The target was an exonuclease domain-containing protein from Bacilli, possibly just one domain of it. The site was an exposed strand with a neighbouring loop and helices, and the binder was a nanobody.

Target: MNFVAIDFETANPKRYSACSLALTVVKNNQIADQFYSLIKPDTDFSWRNIQVHGITEKQVQNAPSFPELWPHIQNFFTPNNLIVAHNASFDSSVLLKTLEHYD

Starting nanobody: DVQLVESGGGLVNPGGSLRLSCAASGRTISDYSMGWFRQAPGKEREFVVAISRNGITFDAVSLEGRFTISRDNAKNTVYLQINSLRPEDTAVYYCASASTKRFLIYSPESKFDYWGQGTLVTVSS

Structure prediction before any mutation:
């Protein structure tokens, strides 16, 4: 089975507030590649979200924004040789809303 | 065993430049993301810059492009070029290697499992 697993953390409940992204590329049921980066959102951090994932505003103050990150990762999301799959509607919504927000 | 050995630190005047080196052994650095971190006195260690295994680089935005990472795969060595040095750049600089062959662009220190002992850079005030 071939797929890309997406795992976002968000700064607050807004779906465009991603503050980290992890990708796991699975090919023939084996991990073929992994990606990770912190992201600086243009929104504030909710204390509740920080309690869940431990990522603080200070930790991301110098991280790339999503538009700065996107050119380095967009090839993970092409339909050619990979199936983009994720079990949670949350991460799909985060991706779509973040792309819409930054247009 | 993986070893990372930093060198090139020292005392420099404000506005000056310095090039740090990180010689690696026990690991082929072109297969891993490599990074530089720094720790100023009394502060937490912070991310400076990284280079992914495919050569993508990213530096902390607050550093205004003054820090450039590069590598020489033949020498298995990573470099940090520091330009326009300021007193606030005074810190111990650490070279680090990622825990896996993961693409790391901007990542916390917990994603790195091999560290050098550090080299001190002092910028006179």
């Amino acid at each position: 089975m071939n797929f890309v697993a997406i795992d976002f953390e968000t700064a607050n409940p807004k779906r465009y507030s991603a503050c980290s992204l992890a990708l796991t590329v699975v090919k023939n049921n084996q991990i073929a590649d992994q990606f990770y980066s912190l992201i600086k959102p243009d929104t504030d951090f909710s204390w509740r979200n920080i309690q869940v994932h431990g990522i603080t505003e200070k930790q991301v103050q110098n991280a790339p924004s999503f538009p700065e990150l996107w050119p380095h990762i967009q090839n993970f999301f092409t339909p050619n040789n990979l199936i983009v799959a994720h079990n949670a509607s949350f991460d799909s919504s985060v991706l779509l809303k973040t792309l819409e927000h930054y247009d | 065993d993986v070893q990372l050995v930093e060198s090139g630190g020292g005392l420099v005047n404000p506005g000056g430049s310095l090039r740090l080196s990180c010689a690696a052994s026990g690991r082929t650095i072109s297969d891993y993301s490599m990074g530089w971190f720094r720790q100023a006195p009394g502060k937490e260690r912070e991310f400076v810059v990284a280079i992914s295994r495919n050569g993508i680089t990213f530096d902390a935005v607050s550093l205004e492009g003054r820090f450039t990472i590069s590598r020489d795969n033949a020498k298995n060595t990573v470099y940090l070029q520091i330009n326009s040095l300021r007193p606030e750049d005074t810190a111990v600089y650490y070279c680090a290697s990622a825990s896996t062959k993961r693409f790391l662009i901007y990542s916390p220190e917990s994603k790195f499992d091999y560290w050098g002992q550090g080299t001190l850079v002092t910028v006179s005030s």

Nothing here was measured; every structure and outcome is a prediction. Numbering is sequential along each chain, not antibody-style. Mutated residues are always the binder's, and the residues they touch are the target's.

The first mutant had valine in place of Phe103 and threonine in place of Tyr106, both in CDR3. Phe103 had packed against the target's Phe35 and Phe76, and Tyr106 against Leu38 and the Asn62–Pro64 loop. These mutations loosened the predicted grip, and no reliable pose emerged. Small side chains probably left both surfaces poorly covered.

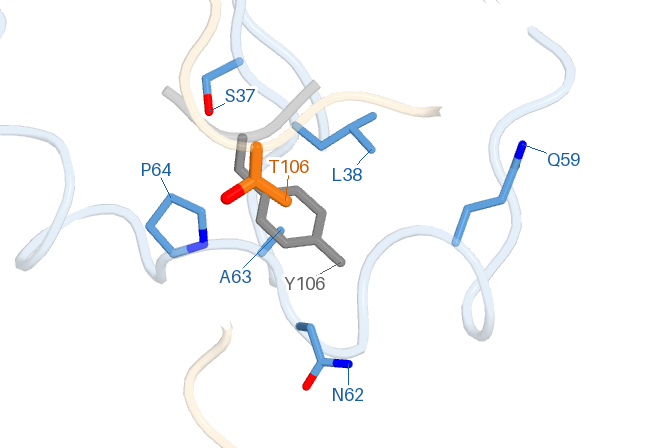
Threonine in place of Tyr106 near target Leu38 and Pro64, with the old side chain gray, the new orange and target residues blue. Dashes in these pictures mark polar contacts in a single prediction; the text goes by what most predictions agree on, which may be fewer bonds.

Back on the starting design, threonines in place of Arg102 and Tyr106 came with leucine in place of Lys111. Arg102 had rested on Gln34 and Phe35, and Lys111 on Tyr36. Predicted binding fell, again without a dependable pose. Losing the Tyr106 ring was the shared suspect.

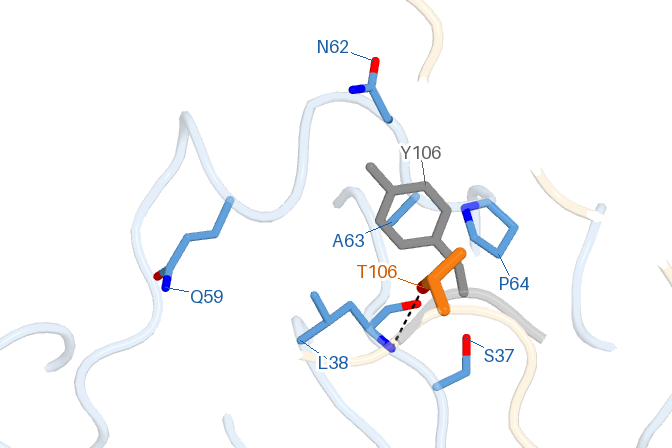
Threonine in place of Tyr106 beside target Ser37, Leu38 and Asn62.

Next came lysine in place of Phe103, valine in place of Tyr106 and tryptophan in place of Lys111, spanning the contacts from Phe35 to Pro64. This made for a worse predicted binder with no settled position. A charge between the target's phenylalanines may have been costly.

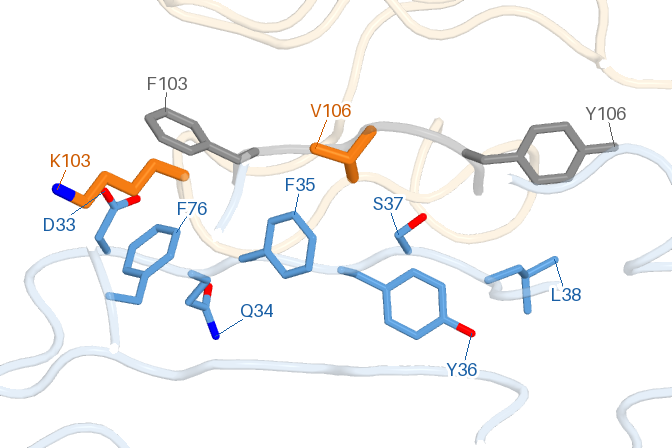
Lysine in place of Phe103 and valine in place of Tyr106, overlaid on the earlier pose near target Phe35 and Leu38.

Another mutant paired phenylalanine in place of Tyr106 with glutamate in place of Ile105, which had nestled against Phe35, Leu69 and His72. Predicted affinity went down, and placement was uncertain. Burying a carboxylate in that greasy patch seemed a likelier cause than losing a hydroxyl.

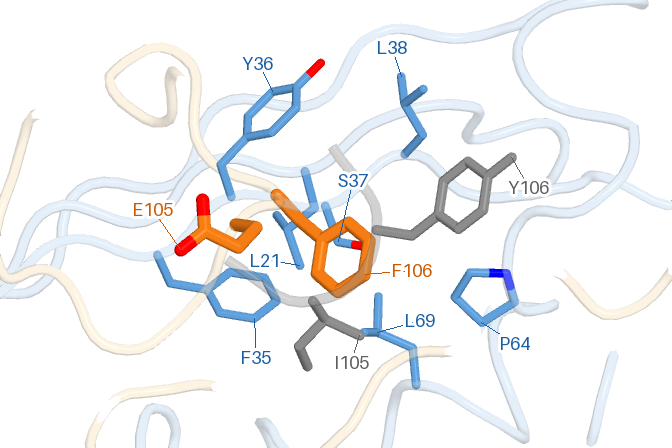
Glutamate in place of Ile105 and phenylalanine in place of Tyr106, overlaid on the earlier pose near target Phe35, Leu38 and Leu69.

Methionine in place of Phe58, a CDR2 residue lying on Pro64, was combined with phenylalanine in place of Leu104 and isoleucine in place of Lys111, both neighbours of Tyr36. Modelled binding got worse. Without a trustworthy pose, the cause stayed unclear.

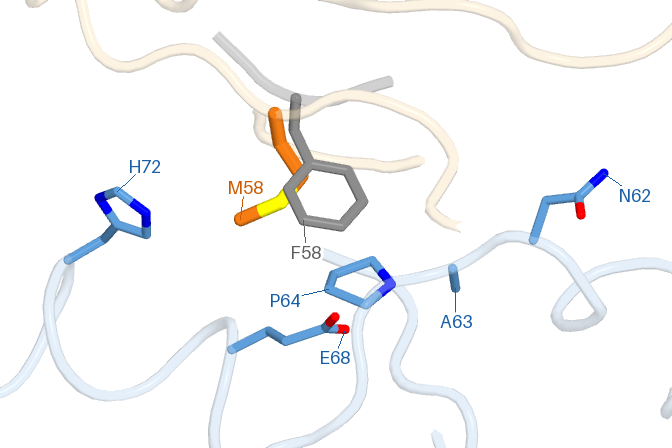
Methionine in place of Phe58 near target Pro64 and His72.

Isoleucine in place of Phe58 and alanine in place of Arg102 altered the contacts with Pro64 and with Gln34 and Phe35. Predicted affinity improved, and this became the running best. Ile58 touched His72 as well as Pro64, Ala102 kept only Gln34, and the binder's Leu104 eased away from Tyr36. Isoleucine may have fitted better, or the long arginine may have been a burden.

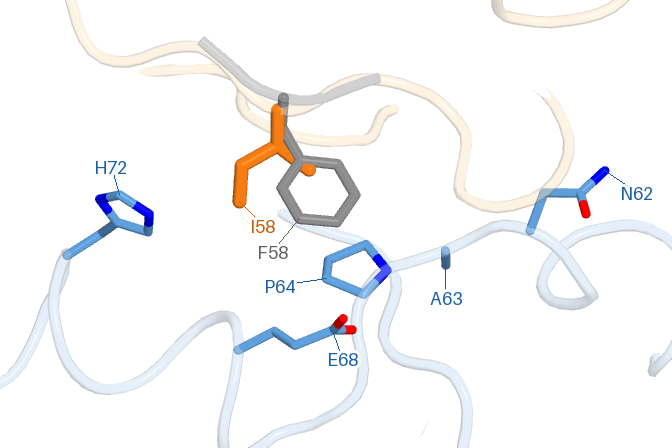
Isoleucine in place of Phe58 beside target Pro64 and His72.

Onto that design went phenylalanine in place of Ala102, arginine in place of Ser107 and threonine in place of Pro108. The old residues had touched Gln34, Tyr36 and, for the proline, also Leu38. The predicted grip loosened sharply, leaving no credible pose. Added bulk or the loss of proline's stiffness could have disturbed CDR3.

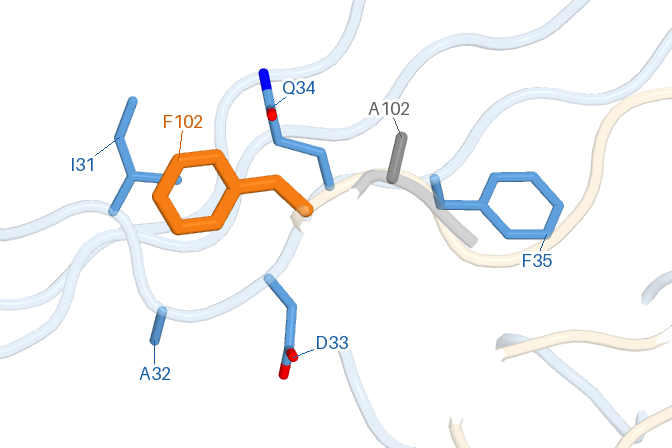
Phenylalanine in place of Ala102, overlaid on the earlier pose near target Gln34 and Phe35.

Isoleucine in place of Phe103 and proline in place of Tyr106 changed residues whose backbones had hydrogen-bonded to the target strand, at Gln34 and Tyr36 and at Ser37 and Leu38 respectively. The result was a large predicted loss and an unresolved pose. Proline lacks an amide hydrogen, so it plausibly disrupted this pairing.

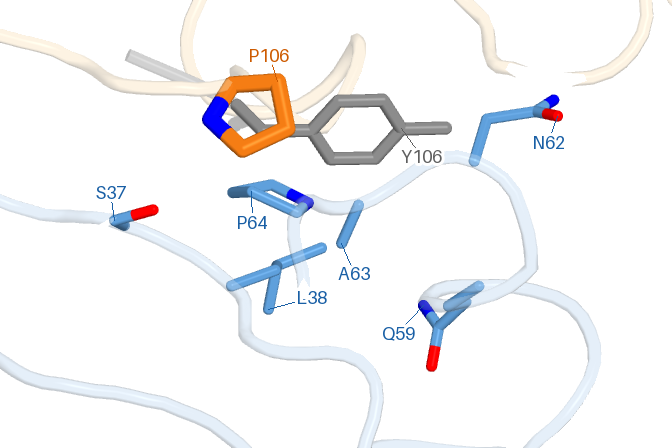
Proline in place of Tyr106 near target Ser37 and Leu38.

The next mutant carried threonine in place of Ile58, leucine in place of Ile105 and tyrosine in place of Pro108. These positions had covered Pro64 and His72, Phe35 and Leu69, and Tyr36 and Leu38, respectively. Predicted binding was about unchanged, so the running best stayed. Thr58 lost steady contact, Leu105 added Ser37 and His72, and Tyr108 traded Tyr36 for Ile55. Gains and losses may have cancelled.

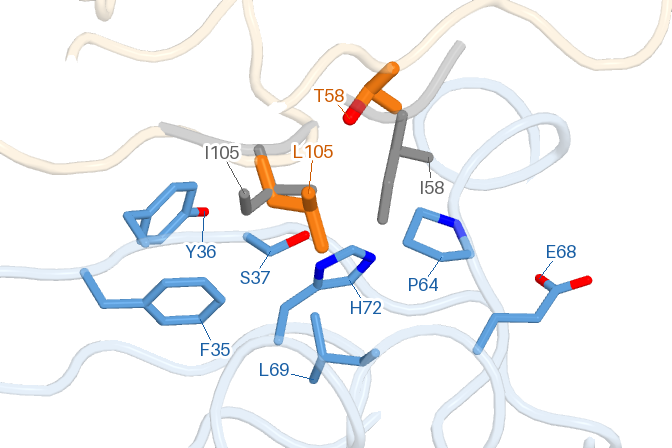
Leucine in place of Ile105 and threonine in place of Ile58 near target Phe35, Pro64 and Leu69.

Then came leucine in place of Phe103, tyrosine in place of Leu104 and phenylalanine in place of Ser107. Phe103 had been lying on Asp33 and Phe35, Leu104 only grazed Tyr36, and Ser107 rested against it. Predicted affinity rose greatly, giving a new running best. Leu103 kept the backbone bonds and packed on Phe35 and Phe76, while both new rings met Tyr36. The framework's contacts with target Asn62 also rearranged, bringing in the binder's Phe47. Aromatic packing around Tyr36 was an attractive explanation, though no mutation was tested alone.

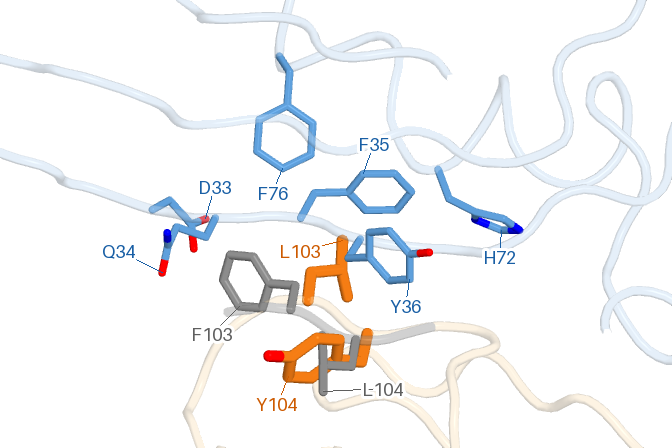
Leucine in place of Phe103 and tyrosine in place of Leu104 near target Phe35, Tyr36 and Phe76.

From there, lysine in place of Arg53, the CDR2 salt-bridge partner of Asp33, accompanied isoleucine in place of Leu103, the contact for Phe35 and Phe76. Modelled binding got much worse. Lys53 held no steady contact, and Ile103 touched Asp33 instead of Phe76. Lysine's shorter reach and isoleucine's earlier branching may both have hurt, despite a new salt bridge from binder Glu44 to target Lys58.

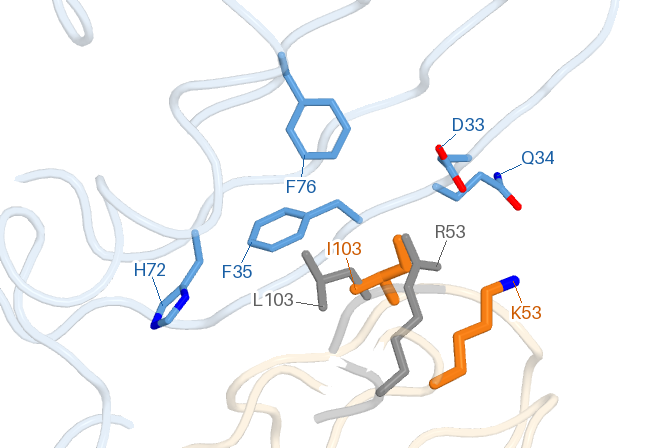
Isoleucine in place of Leu103 and lysine in place of Arg53 near target Asp33, Phe35 and Phe76.

Tryptophan in place of Leu103 and arginine in place of Phe107 changed the packing on Phe35, Phe76 and Tyr36. Predicted affinity worsened greatly, with no convincing pose. Tryptophan may have been too large, and arginine a poor substitute for the ring.

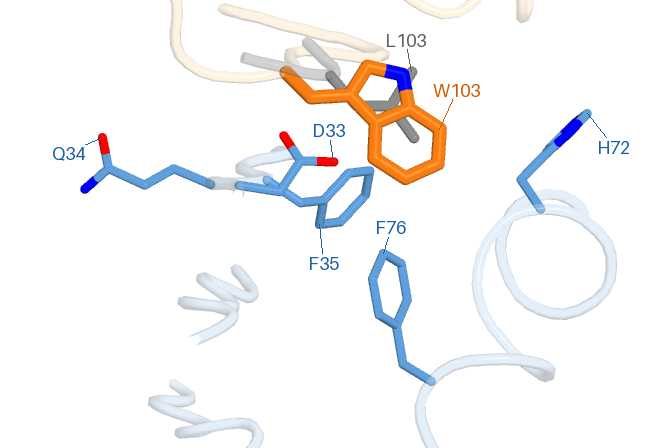
Tryptophan in place of Leu103 beside target Phe35 and Phe76.

Serine in place of Asp59, which had only brushed Asn62, came with tryptophan in place of Tyr106 and tyrosine in place of Pro108, both packed against Leu38. The predicted grip weakened severely, and the pose was unreliable. Tyr108 had appeared earlier without a net loss, so suspicion leaned toward crowding by tryptophan.

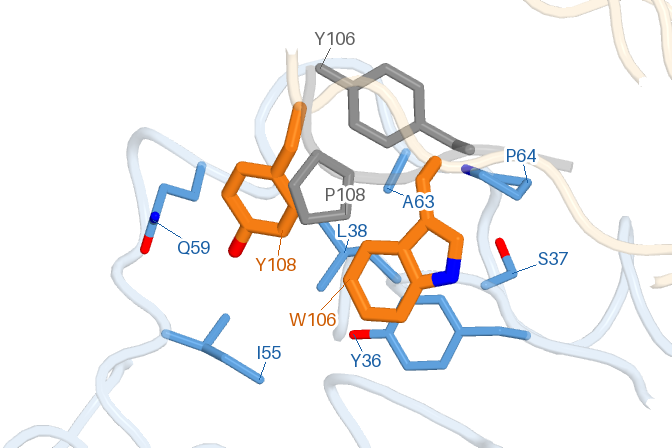
Tryptophan in place of Tyr106 and tyrosine in place of Pro108, overlaid on the earlier pose near target Leu38, Ile55 and Pro64.

Phenylalanine in place of Ile58 and glutamine in place of Phe107 revisited the contacts with Pro64 and Tyr36. The outcome was a large predicted loss. Phe58 touched Ala63 and Pro64, and Gln107 still met Tyr36, but the binder's Leu103 left Phe76 and its Phe47 and Val61 left Asn62. Glutamine probably packed less well than a ring, or Phe58 shifted the binder.

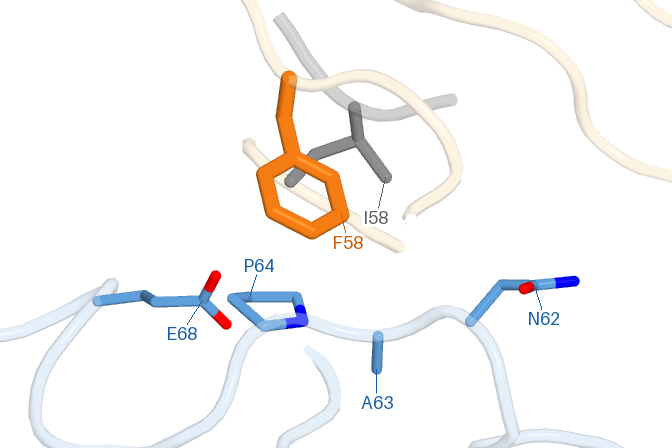
Phenylalanine in place of Ile58 near target Ala63 and Pro64.

Serines in place of Ile56 and Tyr106 were combined with leucine in place of Asp59. Ile56 had leaned on His72, Tyr106 on Leu38 and the loop, and Asp59 faintly on Asn62. This made for a far worse predicted binder that could not be placed with confidence. The serines likely stripped away too much nonpolar surface.

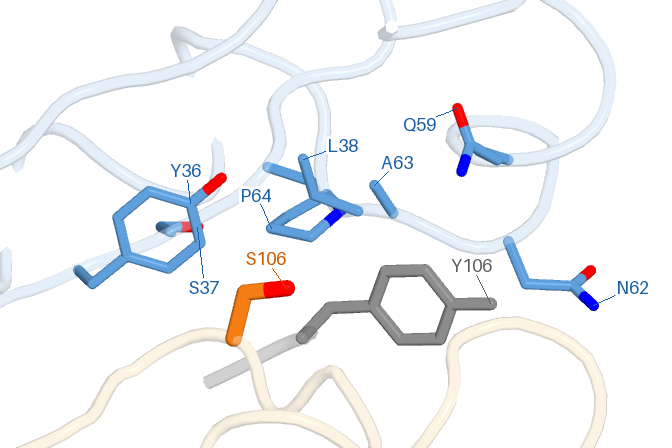
Serine in place of Tyr106 near target Leu38, Asn62 and Pro64.

Alanine in place of Ser33 in CDR1 and serine in place of Thr100 in CDR3 changed residues with no steady target contact. Predicted affinity went up, and this became the running best. Neither new residue engaged the target, and the binder's Tyr106 lost Pro64, so the contacts did not explain the gain.

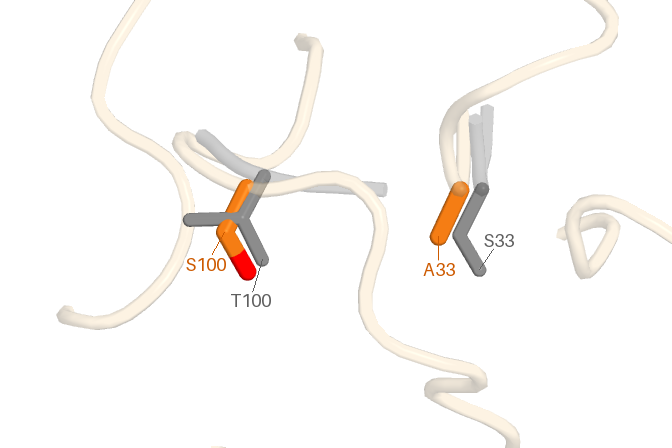
Alanine in place of Ser33 and serine in place of Thr100, with no target residue close enough to draw.

That mutant was the overall best, with a confidently modelled interface and far better predicted binding than the start. It carried Ala33, Ile58, Ser100, Ala102, Leu103, Tyr104 and Phe107.

Final nanobody: DVQLVESGGGLVNPGGSLRLSCAASGRTISDYAMGWFRQAPGKEREFVVAISRNGITIDAVSLEGRFTISRDNAKNTVYLQINSLRPEDTAVYYCASASSKALYIYFPESKFDYWGQGTLVTVSS

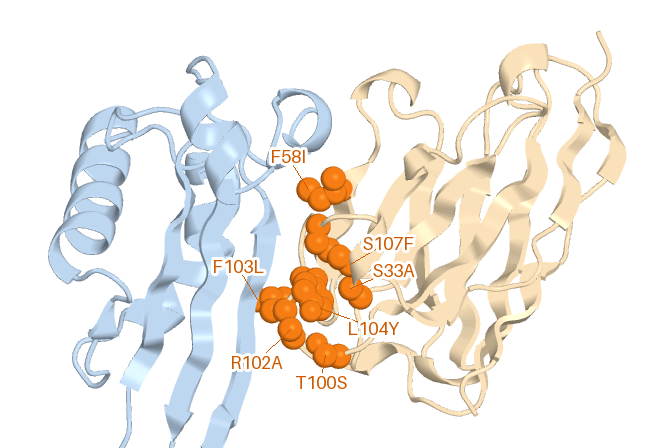
The final complex, with the target pale blue, the binder pale orange and the changed side chains as orange spheres.

The predictions favored a CDR3 whose backbone at 103, 105 and 106 paired with the target's Gln34–Leu38 strand. On the binder, they favored leucine at 103 against Phe35 and Phe76, isoleucine or perhaps leucine at 105 against Leu69, aromatics at 104 and 107 around Tyr36, and alanine at 102. Tyr106 belonged between Leu38 and the target loop: every mutant replacing it was predicted to bind worse, though always with other mutations present. In CDR2, the models favored Arg53 opposite Asp33 and isoleucines at 56 and 58 against His72 and Pro64. The changes to avoid, judging from these combined mutations, were charges at 103, 105 or 107, valine, isoleucine or tryptophan at 103, proline within the paired backbone, and lysine at 53.